A phenylalanine on a helix, with nonpolar side chains beside it and polar ones farther out, marks the site considered here on the BTB domain of human BTB/POZ domain-containing protein 8. All structures and outcomes below are computational predictions, and none has been tested by experiment.

Target sequence: TDVTFSVGCTLFKAHKAVLLARVPDFYFHTIGQTSNSLTNQEPIAVENVEALEFRTFLQIIYSSNRNIKN

Starting minibinder, 90 residues: LSVEERKVMARMKFKLAINNFRDQGRDSSMNLEVEPSPGRVIRARIERKNGRFNLVARLIDKRSGDVIEVVLRDVEPQEALNAFYRLVDQ

Computed backbone of the complex, before any changes:
């Protein structure tokens, strides 16, 4: 993993490449707004979202098969 | 993506868009397009004005051509979220 999000009191680790490929708008609004992080150790805060919602969001992104129509 | 997965993604995408407007702290607008189920598309325009929101959203059924439109003016963020969620669940 190379990015961490802070949602409420919960931390979520993820991969920038996966986020860019599958949720580019989210990627650019969060990771794209932070300056280049050489360490990627500081969590990016996601405000006004509950941890359970964000966990489900990531689960779908990571477990999704590219079976959707073009 | 299954229908349920598409709905979760559509709802989250809209919620994150609302959050991004609040983080920026200035008036702006964006267009959003999501497909909450196969053959059904939501096209929405979201505007932030004076800390409140305008929403024009259309749910389009591509097979029948049916359209459901929601127009909200000067609403709190939660009201815009609730209206969008109702469209997703149609």
């Amino acid at each position: 993993t190379d990015v961490t999000f802070s949602v409420g009191c919960t931390l979520f680790k993820a991969h920038k490449a996966v986020l860019l490929a599958r949720v580019p708008d989210f990627y650019f609004h969060t990771i794209g707004q932070t300056s280049n992080s050489l360490t990627n150790q500081e969590p990016i805060a996601v405000e006004n979202v509950e941890a359970l919602e964000f966990r489900t969001f990531l689960q779908i992104i990571y477990s999704s098969n590219r079976n959707i129509k073009n | 993506l299954s229908v349920e997965e598409r709905k979760v993604m559509a709802r989250m995408k809209f919620k994150l868009a609302i959050n991004n407007f609040r983080d920026q702290g200035r008036d702006s607008s964006m267009n959003l397009e999501v497909e909450p189920s196969p053959g059904r598309v939501i096209r929405a325009r979201i505007e932030r004005k004076n800390g409140r929101f305008n929403l024009v959203a259309r749910l389009i059924d591509k097979r029948s051509g049916d359209v459901i439109e929601v127009v909200l003016r000067d609403v709190e963020p939660q009201e815009a979220l609730n209206a969008f969620y109702r469209l997703v669940d149609q």

That phenylalanine is target F57. The binder's first helix lays M9, M12 and L16 against it, while binder L1, E5 and V8 meet target I60. Binder K15 forms a salt bridge with target E53, and binder N19 and N20 hydrogen-bond to the target's E47 backbone and H29, respectively. Each variant is made from, and compared with, the best design so far.

## R43E+E79D

With R43E+E79D in place, the target is predicted to be engaged about as well as by the starting design. Position 43, on the binder's second strand, and position 79, on its second helix, make no lasting target contact before or after, which probably explains why even a charge reversal passes unnoticed. The starting design is retained.

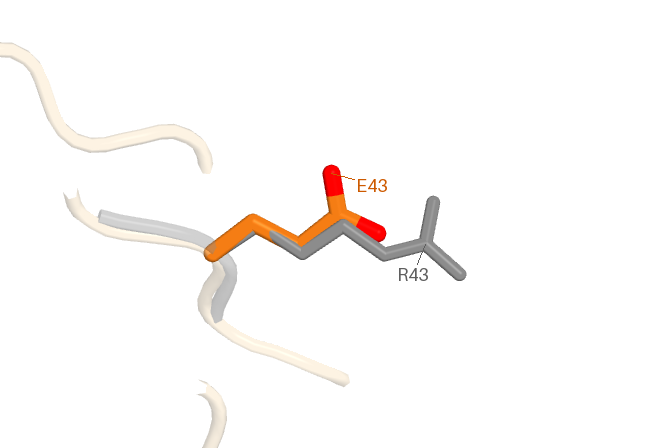
R43E, with the old binder laid onto the new pose, the old side chain gray and the new one orange; target residues, otherwise blue, are too distant to be drawn. The close-ups each come from a single predicted structure, whose polar contacts are dashed; only those that persist from model to model count as bonds in the text.

## K13Q+N20Q

I would call K13Q+N20Q a predicted winner for binding the target. On the first helix, K13 has no stable partner, whereas Q13 reaches target V23 and F57. Q20 gives up the hydrogen bond to target H29 and rests against T30. Binder L32 and E33 also pick up target D25, and binder N19 bonds to the target's N48 backbone, although binder L1 loses target I68. The gain cannot be assigned to either swap alone, and both are carried forward.

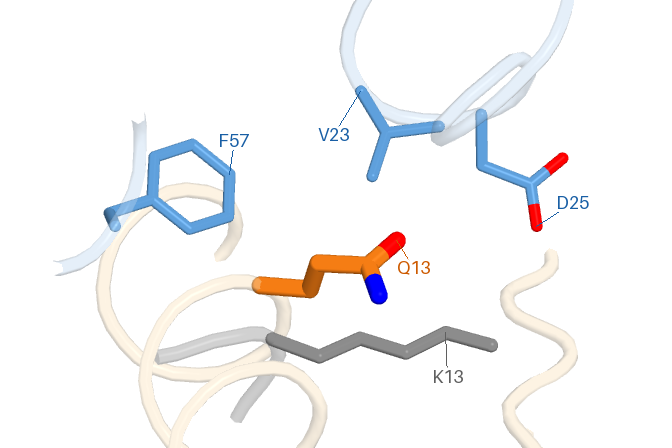
K13Q with target V23, D25 and F57.

## E5F+K15R

Checked in silico, E5F+K15R looks like a severe downgrade. Beforehand, binder E5 lies against target I60 and binder K15 pairs with target E53; afterwards, the binder cannot be placed reliably, so there are no new contacts to interpret. Either the bulky ring or the reshaped positive side chain could be responsible. Neither is kept.

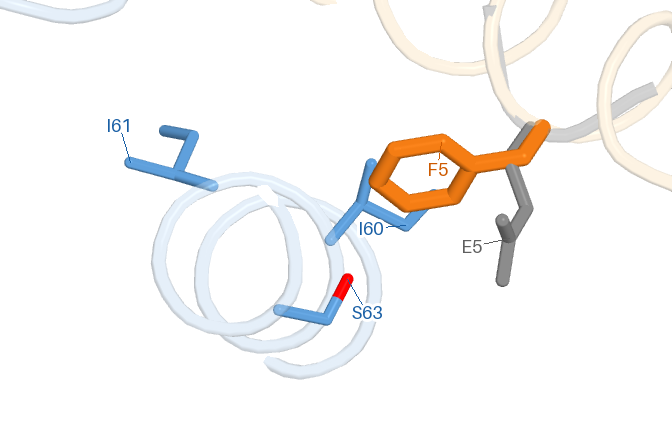
E5F, with the variant laid onto the earlier design's pose, beside target I60, I61 and S63.

## V8F

Predicted affinity for the V8F variant goes up sharply. Valine at this first-helix position reaches only target I60, while phenylalanine spreads across E53, T56, F57 and I60. Binder M9 gains target I61 and binder M12 gains target F54, though binder Q13 loses target F57. The ring appears to cover a largely nonpolar surface that valine is too short to bury. This variant becomes the best design so far.

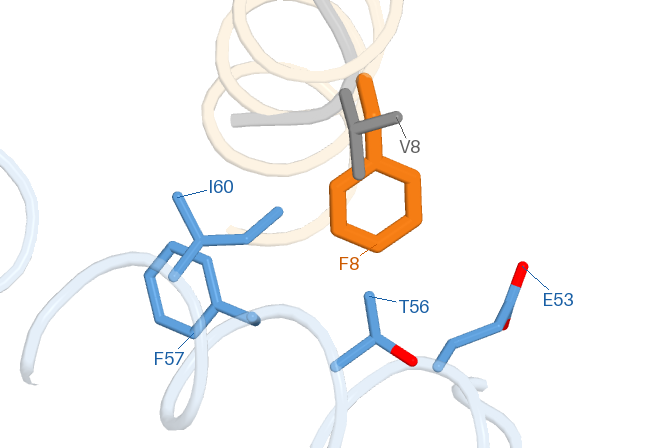
V8F with target E53, T56, F57 and I60.

## K15F+R22K

With K15F+R22K in place, modelled engagement is worse than in the best design so far. F15 trades the salt bridge to target E53 for nonpolar contact with V49. Farther along the helix, R22 lies against target E47, whereas K22 only grazes N48. Binder M12 and L16 both lose target F54. The missing charge pair is a plausible cause, though it is not isolated, and both swaps are dropped.

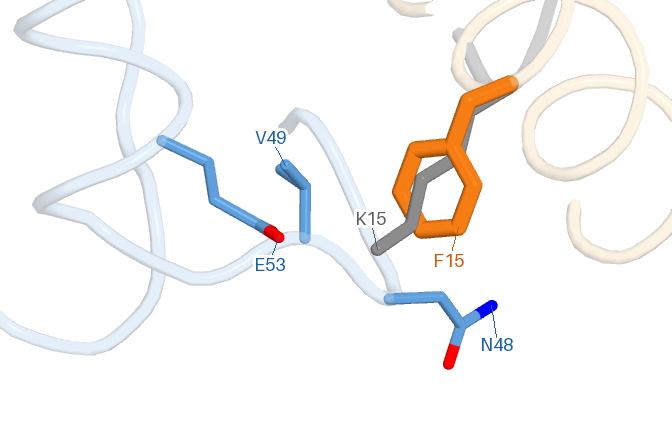
K15F with target N48, V49 and E53.

## L1Y+Q20K

L1Y+Q20K counts as a loss for predicted binding. At the binder's N-terminus, tyrosine keeps leucine's contact with target I60, bonds to its backbone and reaches S64. K20 exchanges target T30 for hydrogen bonds to the H29 backbone and Q33. Binder Q13 regains target F57, but binder L16 loses target F54. These contacts do not readily explain the decline, and the variant is set aside.

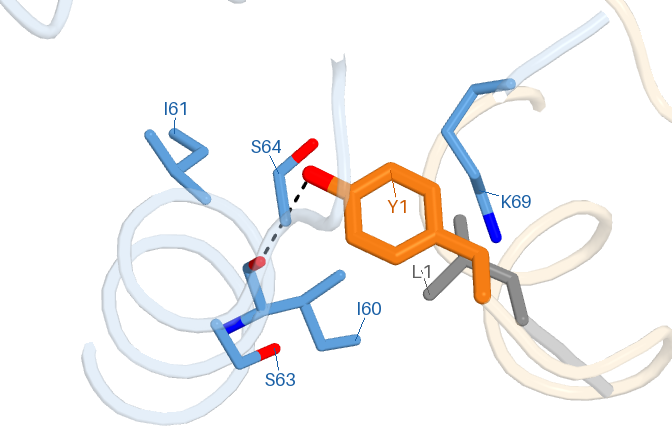
L1Y with target I60, I61, S63, S64 and K69.

## F8M+M12Y

On computation, F8M+M12Y emerges as a large step down. M8 holds target T56 and I60 but lacks the ring's reach to E53 and F57. Y12 touches the same residues as methionine, although a rigid ring may fit them less well. Binder D23 also comes near the like charge of target E47, and binder Q20 loses target T30. Poorer packing and repulsion may both contribute; neither swap is retained.

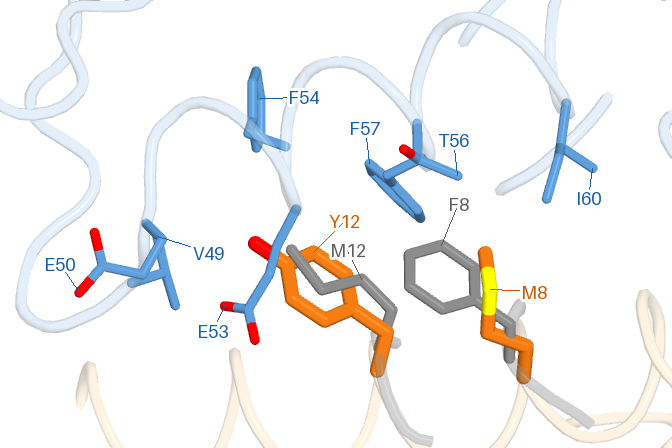
F8M+M12Y with target V49, E53, F54, T56, F57 and I60.

## Q20N+R22I

Predicted affinity for the Q20N+R22I variant rises. Restoring the shorter asparagine replaces contact with target T30 by packing against H29 and hydrogen bonds to its side chain and backbone. I22 loses arginine's contact with target E47 and finds no substitute. Elsewhere, the backbone of binder A17 bonds to target H29, binder M30 meets target D25, and binder Q13 regains target F57. A closer fit around the histidine may underlie the gain, though this variant alone cannot separate the swaps. Both are carried forward.

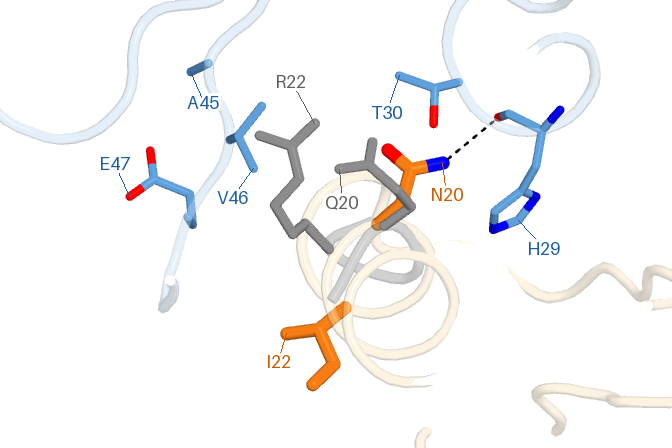
Q20N+R22I with target H29, T30, A45, V46 and E47.

## M9I

With M9I in place, the target is expected to be held less well than by the best design so far. Isoleucine preserves the contacts with target F57 and I60 but no longer reaches I61. Both side chains are hydrophobic, so methionine's advantage probably lies in its length and flexibility. M9 stays.

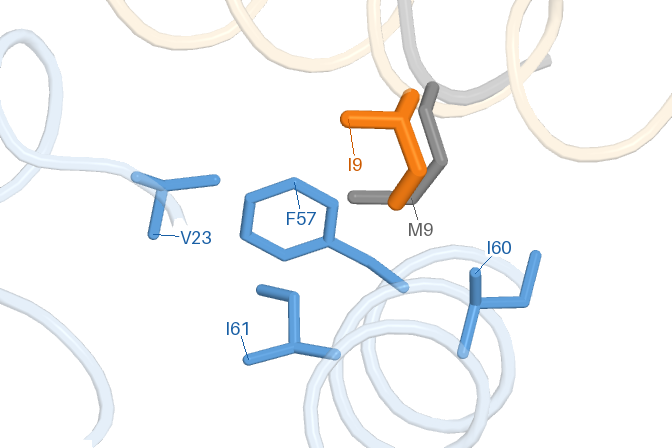
M9I with target V23, F57, I60 and I61.

## F21Y+E33K

I would judge F21Y+E33K a setback for predicted binding. On the first helix, F21 touches target H29, and Y21 extends to D25 and F26 as well. On the first strand, K33 loses the backbone hydrogen bond that E33 makes to target D25. The pose shifts: binder N19 and N20 gain contacts along the target's V46 to N48 loop, while binder Q13 loses target V23 and F57, and binder L16 loses target F54. Peripheral gains seem to come at the expense of central packing, and the pair is discarded.

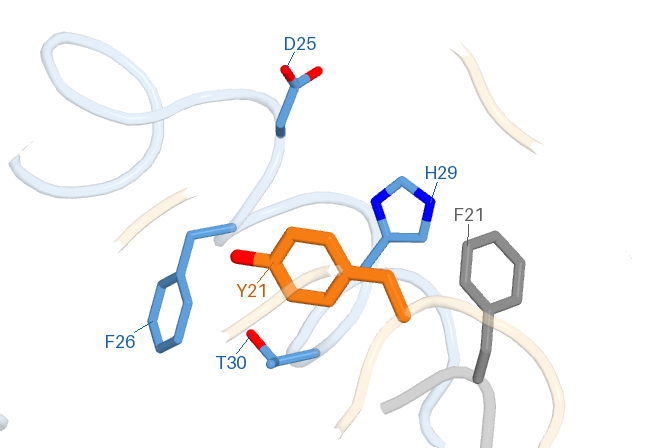
F21Y with target D25, F26, H29 and T30.

## M12A

Examined in silico, M12A looks like a major downgrade. From the middle of the first helix, methionine spans target V49, E53, F54 and F57; alanine touches only F57. Shortening the side chain to a methyl group presumably leaves a gap in the centre of the interface. M12 is kept.

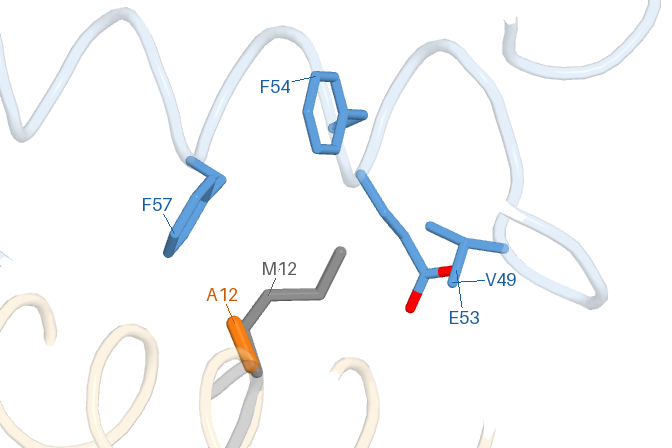
M12A with target V49, E53, F54 and F57.

## F21M+I22R

Predicted affinity for the F21M+I22R variant stays about the same. M21 loses the ring's contact with target H29, and R22, replacing an isoleucine with no partner, merely brushes target N48. Binder A17 and M30 also lose target H29 and D25, respectively. These contacts appear dispensable, but the best design so far is not displaced.

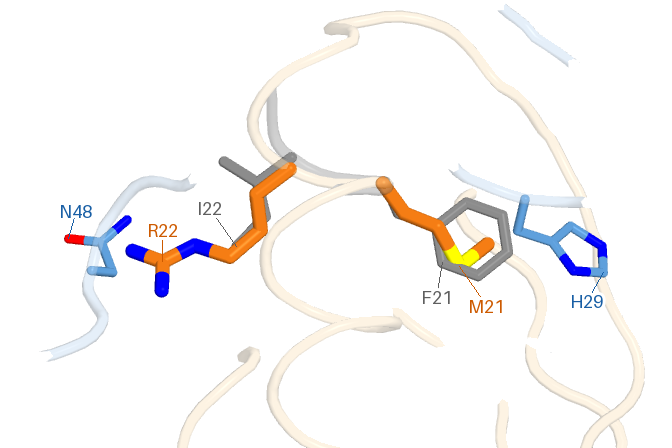
F21M+I22R with target H29 and N48.

## F21M

With F21M alone, modelled engagement roughly matches the best design so far, which is retained. The same contacts with target H29 and D25 disappear, so the arginine in the preceding variant is unlikely to be masking a loss. The apparent equivalence of isoleucine and arginine at position 22 also suggests that Q20N supplies the gain in Q20N+R22I.

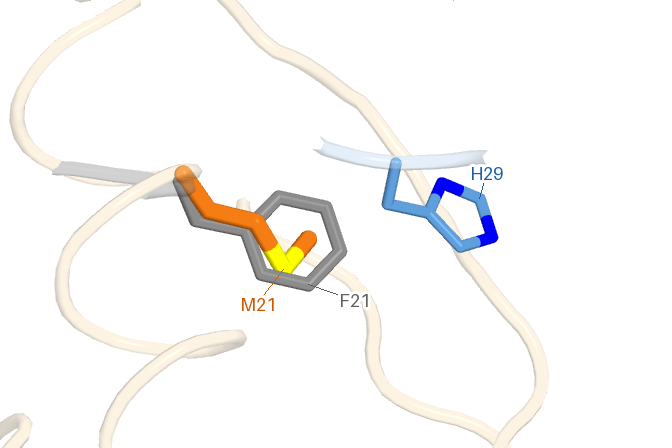
F21M with target H29.

## Q24M

I would call Q24M neutral for predicted binding. At the end of the first helix, glutamine hydrogen-bonds to target Q33, and methionine leans against the same residue. At this edge of the site, where water probably competes for hydrogen bonds, the two interactions may be worth about the same. Q24 remains.

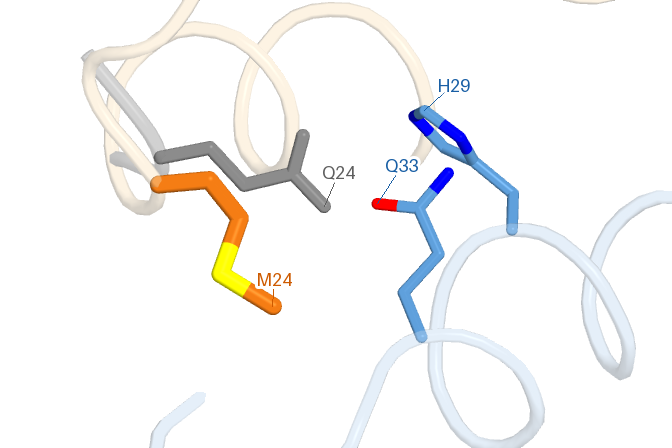
Q24M with target H29 and Q33.

## E5Q

In silico, E5Q makes little difference. Glutamine lies against target I60 as glutamate does, and binder N20 gains a hydrogen bond to target Q33 without evident benefit. The negative charge at position 5 seems unnecessary when the shape is preserved. The swap is not adopted.

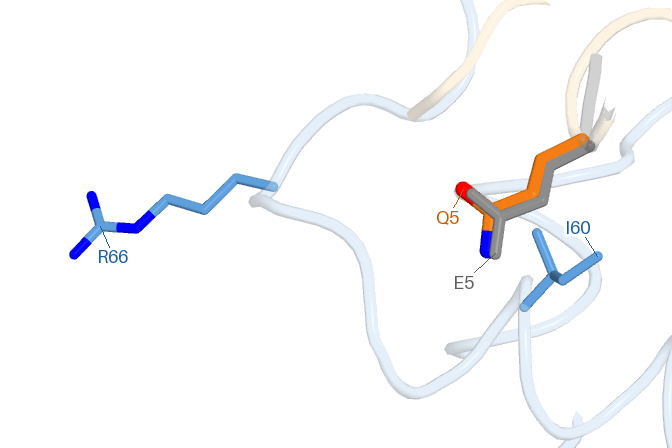
E5Q with target I60 and R66.

## M12L+L32A

Predicted affinity for the M12L+L32A variant goes down. L12 retains target F57 but loses V49, E53 and F54, while A32, on the first strand, falls short of target D25. Binder M9 loses target I61 and binder Q13 loses target V23 and F57, although binder K15 gains a bond to the target's N48 backbone. Reduced reach at position 12 would agree with M12A, but L32A may share the responsibility. Neither swap is kept.

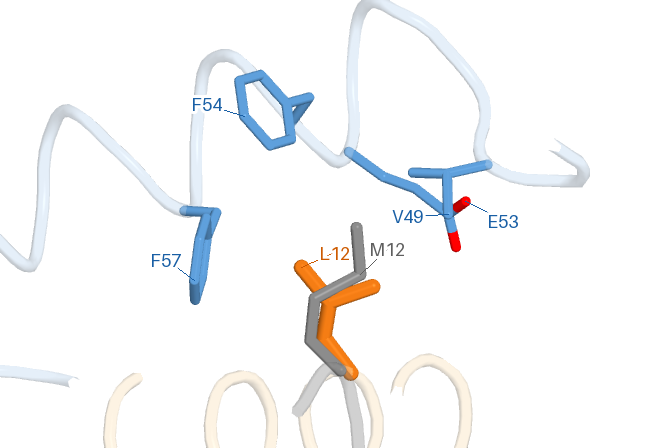
M12L with target V49, E53, F54 and F57.

## The preferred interface

The best design overall is the Q20N+R22I variant. It differs from the start by V8F+K13Q+R22I and is predicted to bind far better, with a confidently modelled interface.

Final sequence: LSVEERKFMARMQFKLAINNFIDQGRDSSMNLEVEPSPGRVIRARIERKNGRFNLVARLIDKRSGDVIEVVLRDVEPQEALNAFYRLVDQ

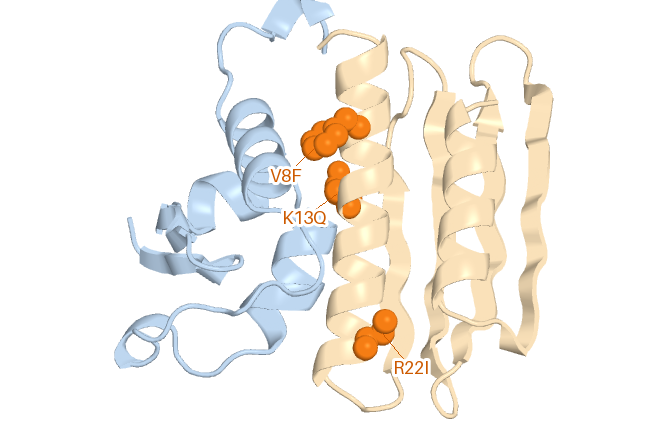
The whole final complex, with the target pale blue, the binder pale orange and the side chains that differ from the start as orange spheres.

The predictions favor a helix that covers the target's nonpolar surface around F54, F57, I60 and I61. The clearest evidence, from single swaps, supports an aromatic ring at binder position 8 and long, flexible methionines at 9 and 12, with binder L16 and Q13 lying alongside. Paired swaps lend less direct support to polar flanks: lysine at 15 opposite target E53, asparagine at 20 against target H29, and binder L32 and E33 beside target D25. Binder positions 21, 22, 24, 43 and 79 tolerate at least some change, as does position 5 when its shape is conserved.

The predictions disfavor shortening the side chain at 12 or introducing a branched one at 9. Variants that replace K15, or that combine loss of the ring at 8 with a ring at 12, also fare poorly. Extra hydrogen bonds at the rim do not ensure stronger predicted binding, so the priority is to keep the hydrophobic centre closely filled.